Side-chain replacements in a nanobody designed against a bacterial mRNA interferase

The site on this bacterial mRNA interferase posed a mixed chemical problem. Its strands and loops offered backbone groups for hydrogen bonding, while its nonpolar side chains lay among lysines, whose long hydrocarbon stems end in a positive charge. A binder had to cover the nonpolar surface without leaving polar groups buried and unpaired.

Target sequence: MGVVAKVRWFDIWLVNLDPTQGSEFQKTRPAVIVSPDEMNRHIRTIIIAPMTSVRREYPTRINLTFQRKKGQIVLDQVRTVGKSRLLKRLGRLSDARARDVADKLTQMFRYA

Starting nanobody (VHH) sequence: EVQLVESGGGVVQPGGSLRLSCAASGFIINSDLMYWYRQAAGIERELIASIDSDGTRDLVDSVKGRFTISRDNSENTMYLQMNSLRAEDTGLYYCAALRDTNVWFPNLLYWGQGTLVTVSS

Predicted structure:
């Protein structure tokens, strides 16, 4: 884990997704941990879905309110990142939103 | 203008010690979450330690017991005390600071220029 704190399935973290190294600063953004805890405990990388306040009507996005602001979980942009990109734990998804995310990810990858 | 400057790197034998400093200007560090990263050749930067504004510290398992992170708010400086150094600790060490801002707008993660630590016989 980047810092010693455990990375948990459906926690929300502030993450550094900027690919630039050696820059004076990099932008951060919130993201949801979507990888299961077995992966989070044993592998150097995790899977995240970014969050945005810019709302768009795509079927792969989950609306939420987090820290009193409306936004979206962007499941069309899930990606693998190294744990060193995790900066600060911000909280955790509600059970309802976690189910929505899990259901949508299952739908997205279902072979039919 | 936010600026971070690392110092204290150098060449040291295995088992030796170094103390890195990260001097901050353009802000007061007592309200920011601060970090030490290291980068070995050909590898992405690795987070190794963090210190919160209240002094709560976290270090990764590979350096626990050997490294200590600290801050001196009166000097506006963060430190990394590195003991029992090993060849695998060789790399470019960066400090970083996360300014306290609104989570939904981009926060800025600020970086220093890095200081080189070489552990070799």
């Amino acid at each position: 884990m980047g810092v010693v704190a455990k990375v948990r399935w459906f926690d929300i973290w502030l993450v550094n997704l900027d690919p630039t190294q050696g820059s004076e600063f990099q932008k951060t953004r919130p993201a949801v941990i979507v990888s299961p805890d077995e992966m989070n405990r044993h592998i150097r990388t995790i899977i995240i879905a970014p969050m945005t306040s810019v709302r768009r009507e795509y079927p792969t996005r989950i609306n939420l309110t987090f820290q009193r602001k409306k936004g979206q979980i962007v499941l069309d942009q899930v990606r693998t990142v190294g744990k060193s990109r995790l900066l600060k734990r911000l909280g955790r998804l509600s059970d309802a939103r976690a189910r929505d995310v899990a259901d949508k990810l299952t739908q997205m990858f279902r072979y039919a | 203008e936010v600026q971070l400057v690392e110092s204290g790197g150098g060449v040291v034998q295995p088992g030796g010690s170094l103390r890195l400093s990260c001097a901050a200007s353009g802000f007061i560090i007592n309200s920011d979450l601060m970090y030490w990263y290291r980068q070995a050749a050909g590898i992405e930067r690795e987070l190794i330690a963090s210190i919160d504004s209240d002094g709560t510290r976290d270090l990764v398992d590979s350096v626990k017991g050997r490294f200590t992170i600290s801050r001196d708010n009166s000097e506006n400086t963060m430190y990394l005390q590195m003991n029992s150094l090993r060849a695998e600790d060789t790399g470019l060490y960066y400090c970083a600071a996360l300014r306290d801002t609104n989570v939904w707008f981009p926060n800025l993660l600020y970086w220093g220029q890095g200081t080189l630590v070489t552990v070799s016989s």

All structures and changes in binding were predictions, not measurements. Residues are numbered sequentially along each chain, not by an antibody scheme.

In the starting model, the binder's third complementarity-determining region (CDR3) and the adjoining framework ran along target residues E24 to T28, and CDR3 also reached target P30, M51 and K69. CDR1 met target L87 and K88, CDR2 lay by the target's N-terminus, and other framework residues contacted target S84 and R85. Each trial was made from, and compared with, the baseline: the best design up to that point.

Trial 1. S50V + L98Q gave a large predicted loss. In the baseline, S50 of CDR2 only grazed target V3, whereas L98 of CDR3 packed against target L14 and L87. The variant could not be placed reliably on the target. A polar amide between two leucines was a plausible cause, but the effects of the two replacements were not separated.

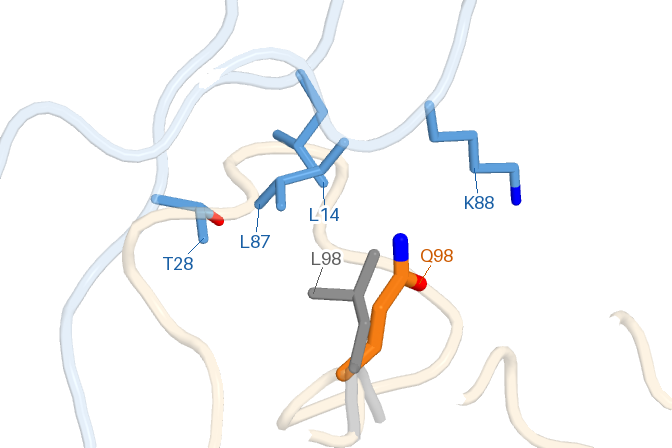
L98Q laid onto the earlier design's pose, with the old side chain gray, the new one orange, and target L14, T28, L87 and K88 blue. Here and below, any dashes link polar atoms that lie close in one sampled model; the text counts only contacts that most of the models share.

Trial 2. L98N was computed to be strongly unfavorable. The leucine had rested on target L14 and L87, and no dependable binding mode emerged with asparagine. This shorter, polar side chain probably could neither fill the nonpolar space nor find hydrogen-bond partners there.

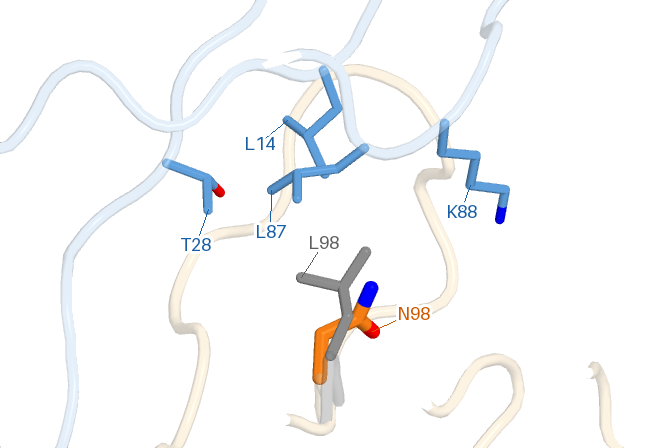
L98N laid onto the earlier design's pose, with target L14, T28, L87 and K88.

Trial 3. Y110F, at the end of CDR3, left predicted affinity about the same and was not kept. Both rings lay against target F25, suggesting that the tyrosine hydroxyl added little to this contact.

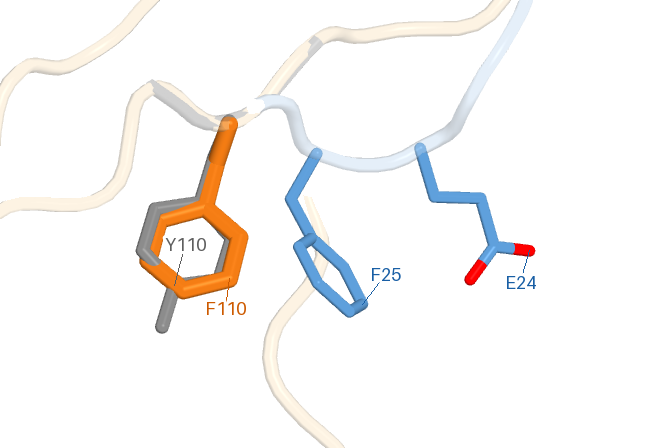
Y110F beside target E24 and F25.

Trial 4. D54G, in CDR2, was predicted to improve binding and entered the baseline. Neither residue made a persistent contact with the target, so the contacts did not explain the gain. Glycine permits backbone angles that other residues disfavor and may have eased the turn of the loop.

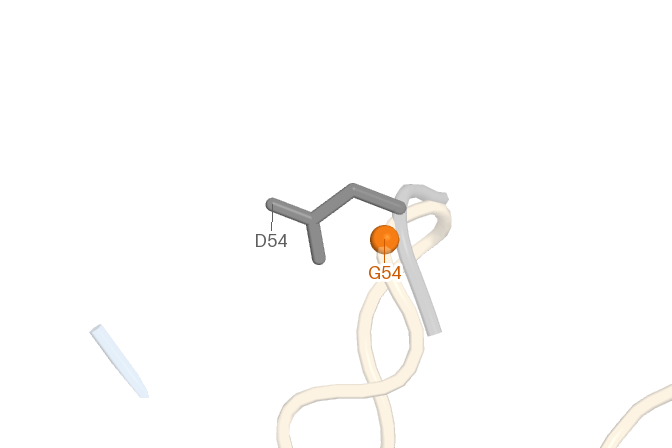
D54G, with no target residue close enough to be drawn.

Trial 5. W104F underperformed in silico. In CDR3, W104 had packed against target P30, M51, F66 and K69 and hydrogen-bonded to the F66 backbone. Phenylalanine kept P30, M51 and K69 but lost both interactions with F66, which binder V103 now touched. The smaller ring and the missing indole NH probably accounted for the loss in this background.

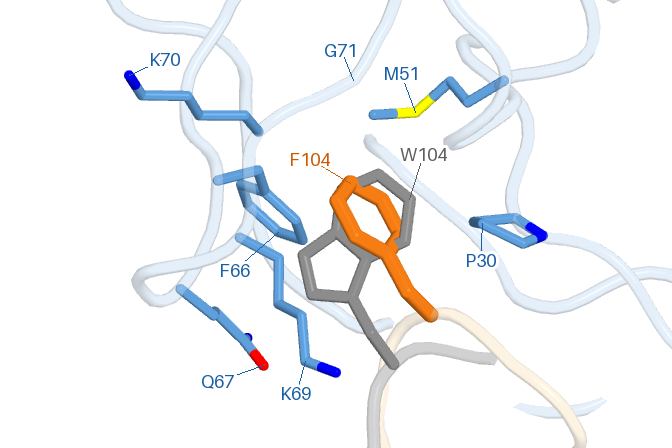
W104F among target P30, M51, F66 and K69.

Trial 6. F105Y was computed to be roughly neutral and was not carried forward. F105, in CDR3, had no lasting target contact, while tyrosine formed a hydrogen bond to target K69. That bond may have been worth little more than the bonds to water it displaced.

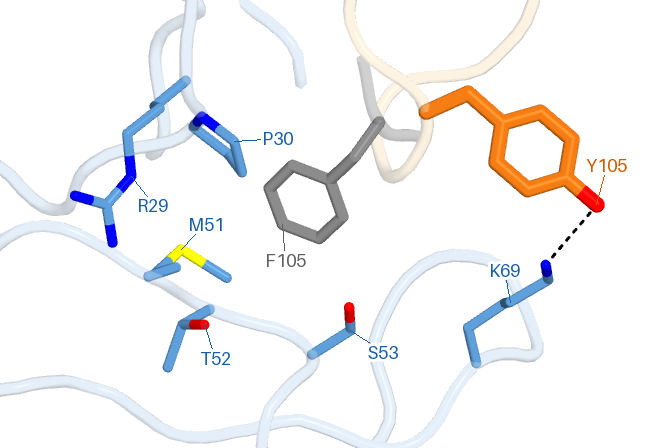
F105Y near target P30, M51, S53 and K69.

Trial 7. With L109I, predicted affinity fell. This CDR3 leucine had packed against target N16 and L87 while its backbone paired with that of target Q26. Isoleucine kept the backbone bond and the L87 contact, but exchanged N16 for packing on Q26 and T28. Branching closer to the backbone apparently fitted less well, despite an identical atomic composition.

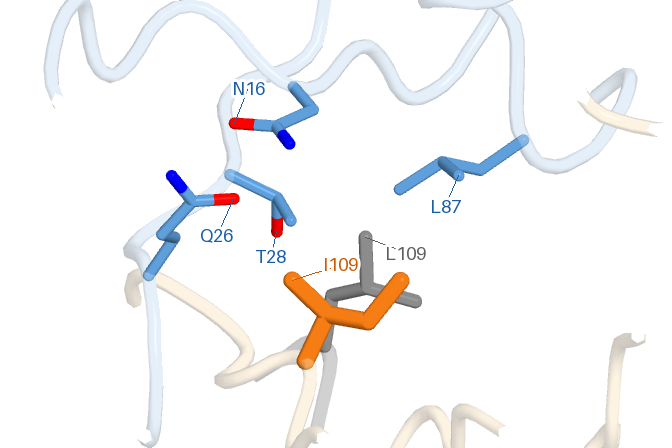
L109I with target N16, Q26, T28 and L87.

Trial 8. L98M was predicted to impair binding severely. In this baseline L98 lay against target L14 and K88, and the methionine variant yielded no trustworthy pose. Because methionine is also nonpolar, polarity alone could not explain the losses at this position. The compact, branched shape of leucine seemed to matter too.

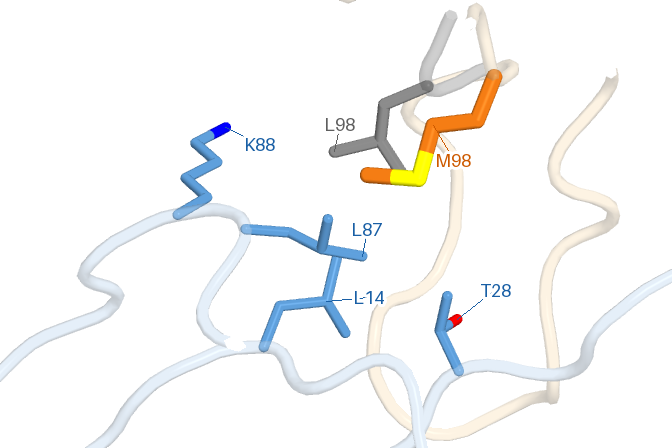
L98M with target L14, T28, L87 and K88.

Trial 9. L109Y produced a large predicted loss. Leucine had contacted target N16 and L87 beside its backbone bond to Q26, but with tyrosine the arrangement of the complex became uncertain. The rigid ring was probably too bulky for a place where the two backbones approached so closely.

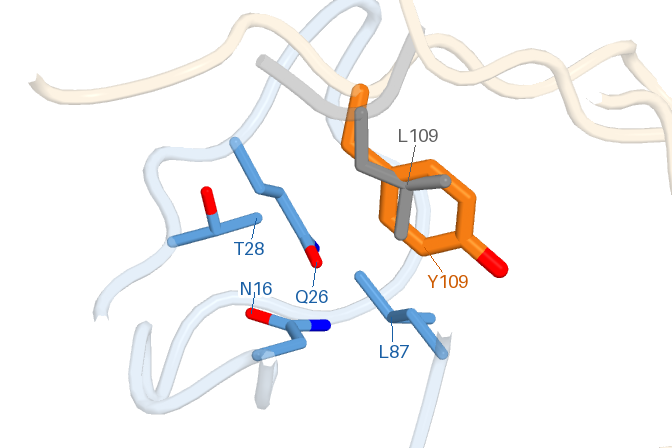
L109Y with target N16, Q26, T28 and L87.

Trial 10. D58N was computed to be unfavorable. D58, in CDR2, had hydrogen-bonded to the backbone of target V4 and A5 and packed against V4. Asparagine merely brushed target M1 and G2, although binder L98 gained contact with target L87. The lost bonds were one possible explanation, but this trial alone could not show that they were needed.

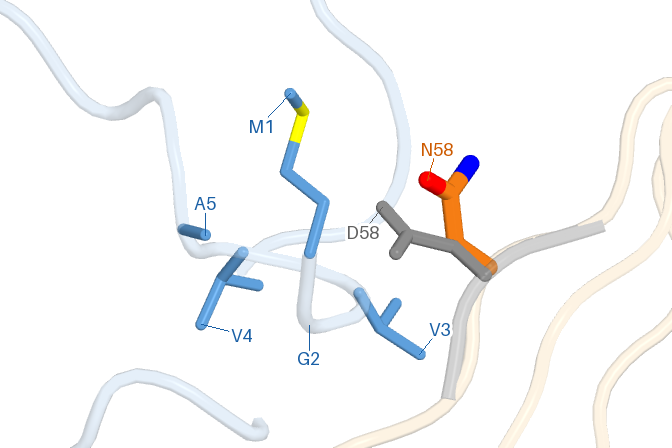
D58N beside target residues M1 to A5.

Trial 11. D58T + L98Y underperformed by a wide margin in silico. No credible pose showed what became of the contacts of D58 with target V4 and A5, or of L98 with target L14 and K88. Crowding by a tyrosine at position 98 would fit that position's earlier sensitivity, though the threonine could also have contributed.

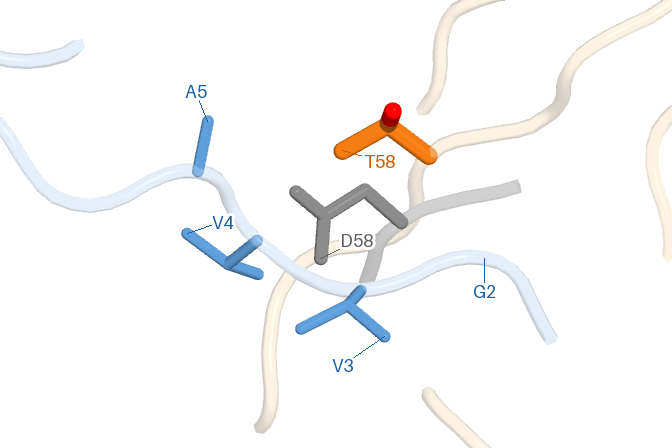
D58T beside target G2, V3, V4 and A5.

Trial 12. D58G left predicted binding essentially unchanged, and the baseline kept aspartate. Glycine gave up the hydrogen bonds to target V4 and A5 and retained only a glancing contact with V4. Those bonds therefore appeared dispensable, which left the loss with asparagine unexplained by the contacts.

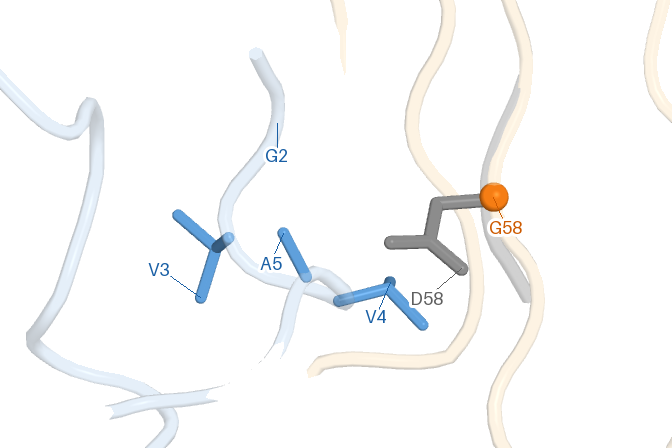
D58G beside target G2, V3, V4 and A5.

Trial 13. Predicted affinity fell sharply with Y35S. The CDR1 tyrosine had packed against target V3 and L87 and hydrogen-bonded to the L87 backbone, and the serine variant could not be positioned with confidence. Serine also carries a hydroxyl, but it was presumably too short to reach the same partner and had no ring to cover the nonpolar surface.

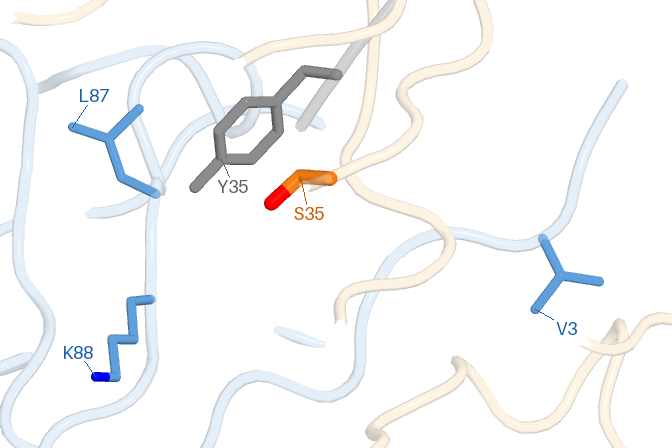
Y35S with target V3, L87 and K88.

Trial 14. D100Y gave a large predicted gain and joined D54G in the baseline. The CDR3 aspartate had formed a salt bridge with target K88, whereas tyrosine packed against target L14, K88 and L90. Elsewhere, binder L98 gained contact with target L87, and binder V103 with target P30 and F66. Binder W104 and N107 lost their packing on target F66 and L14, respectively. Covering the leucines and the lysine stem with a ring was apparently worth more than pairing the charges.

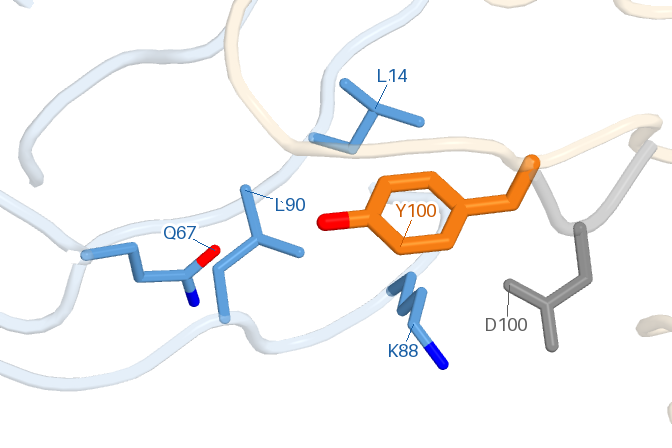
D100Y with target L14, Q67, K88 and L90.

Trial 15. L109I, repeated on the new baseline, was computed to be strongly unfavorable. Isoleucine again kept the backbone bond to target Q26 and the contact with L87, and it packed on Q26 in place of N16. Binder W111 lost its backbone bond to target E24, and binder L108 lost contact with target K27. New contacts of binder W104, P106 and W111 with target F66, K27 and G22, respectively, did not compensate. Disturbed backbone pairing may explain why the penalty was larger than in trial 7.

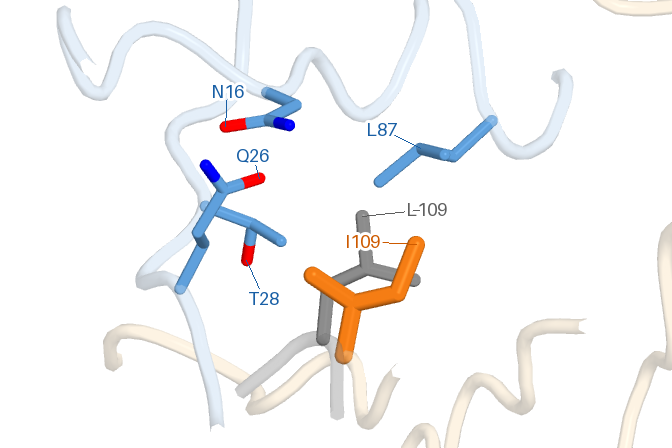
L109I among target N16, Q26, T28 and L87.

Trial 16. I29K + W104F outperformed the baseline in silico, and both replacements were carried forward. Position 29, in CDR1, had no stable target contact before or after. F104 retained the tryptophan's packing on target P30, M51, T52, S53, K69 and G71, but not its hydrogen bond to the F66 backbone. Binder Y100 gained a hydrogen bond to target Q67, and binder L47 and N102 gained packing on target V4 and K69, respectively. Binder L98 drew away from target L87, and Y100 from target L14. Unlike in trial 5, the tryptophan had no packing on F66 to lose, which may have made phenylalanine easier to accommodate. Neither replacement could be credited alone.

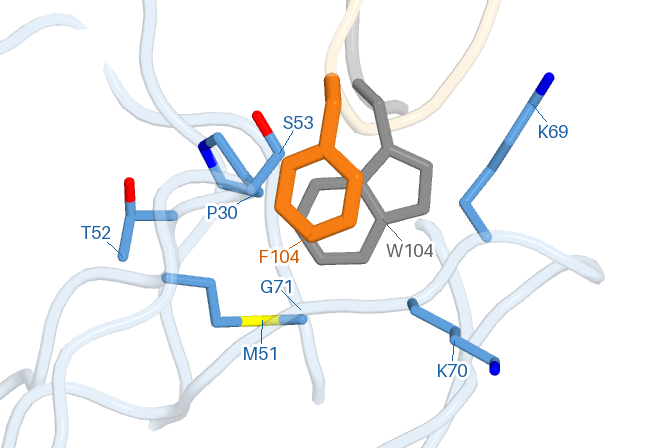
W104F among target P30, M51, T52, S53, K69 and G71.

Trial 17. Y100R was predicted to impair binding greatly. Tyrosine had hydrogen-bonded to target Q67 and packed against target K88 and L90, whereas arginine held no consistent contact. Binder L98 also lost target K88, and binder N102 lost target K69. A flexible cation was probably a poor substitute for the ring and may have been repelled by K88.

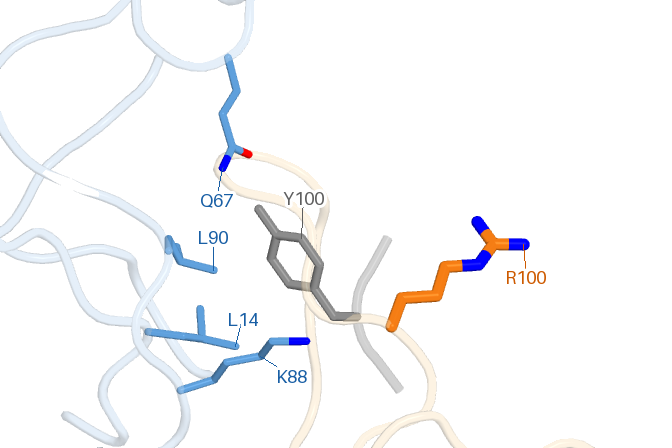
Y100R with target L14, Q67, K88 and L90.

The best design overall was that of trial 16, which carried I29K + D54G + D100Y + W104F. It far outperformed the starting design in silico, and its interface was modelled with confidence.

Final sequence: EVQLVESGGGVVQPGGSLRLSCAASGFIKNSDLMYWYRQAAGIERELIASIDSGGTRDLVDSVKGRFTISRDNSENTMYLQMNSLRAEDTGLYYCAALRYTNVFFPNLLYWGQGTLVTVSS

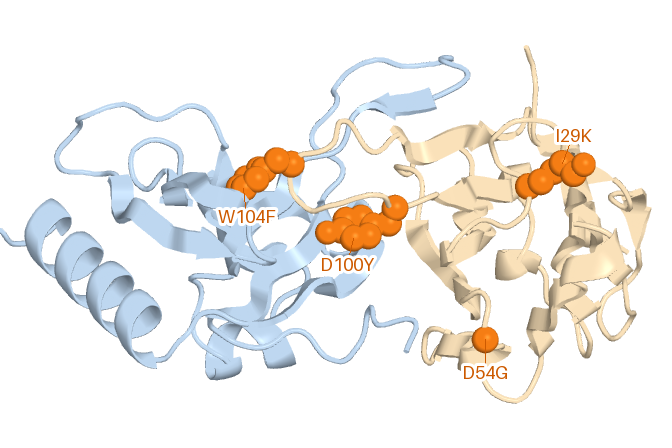
The whole final complex, with the target pale blue, the binder pale orange and the side chains that differ from the start as orange spheres.

For this target, the predictions favored closely fitted nonpolar side chains over target L14, L87, K88 and L90. On the binder, that meant tyrosine at 35 to combine packing with a bond to the target backbone, leucine at 98, and tyrosine in preference to aspartate or arginine at 100. They also favored leucine at 109, within the stretch where binder N107, L109 and W111 paired with the backbone of target T28, Q26 and E24. An aromatic ring at binder position 104 covered target P30, M51 and K69, although phenylalanine came out ahead of tryptophan only alongside I29K in the Y100 background.

The predictions disfavored polar or unbranched replacements at binder position 98, isoleucine or a bulky ring at 109, a short side chain at 35, and asparagine at 58, where glycine was tolerated. Adding a hydroxyl at 105 or removing one at 110 made little difference, while glycine at 54 was favored without touching the target. At positions 98 and 109, even conservative replacements carried a predicted cost, suggesting that this site rewarded shape as well as hydrophobicity.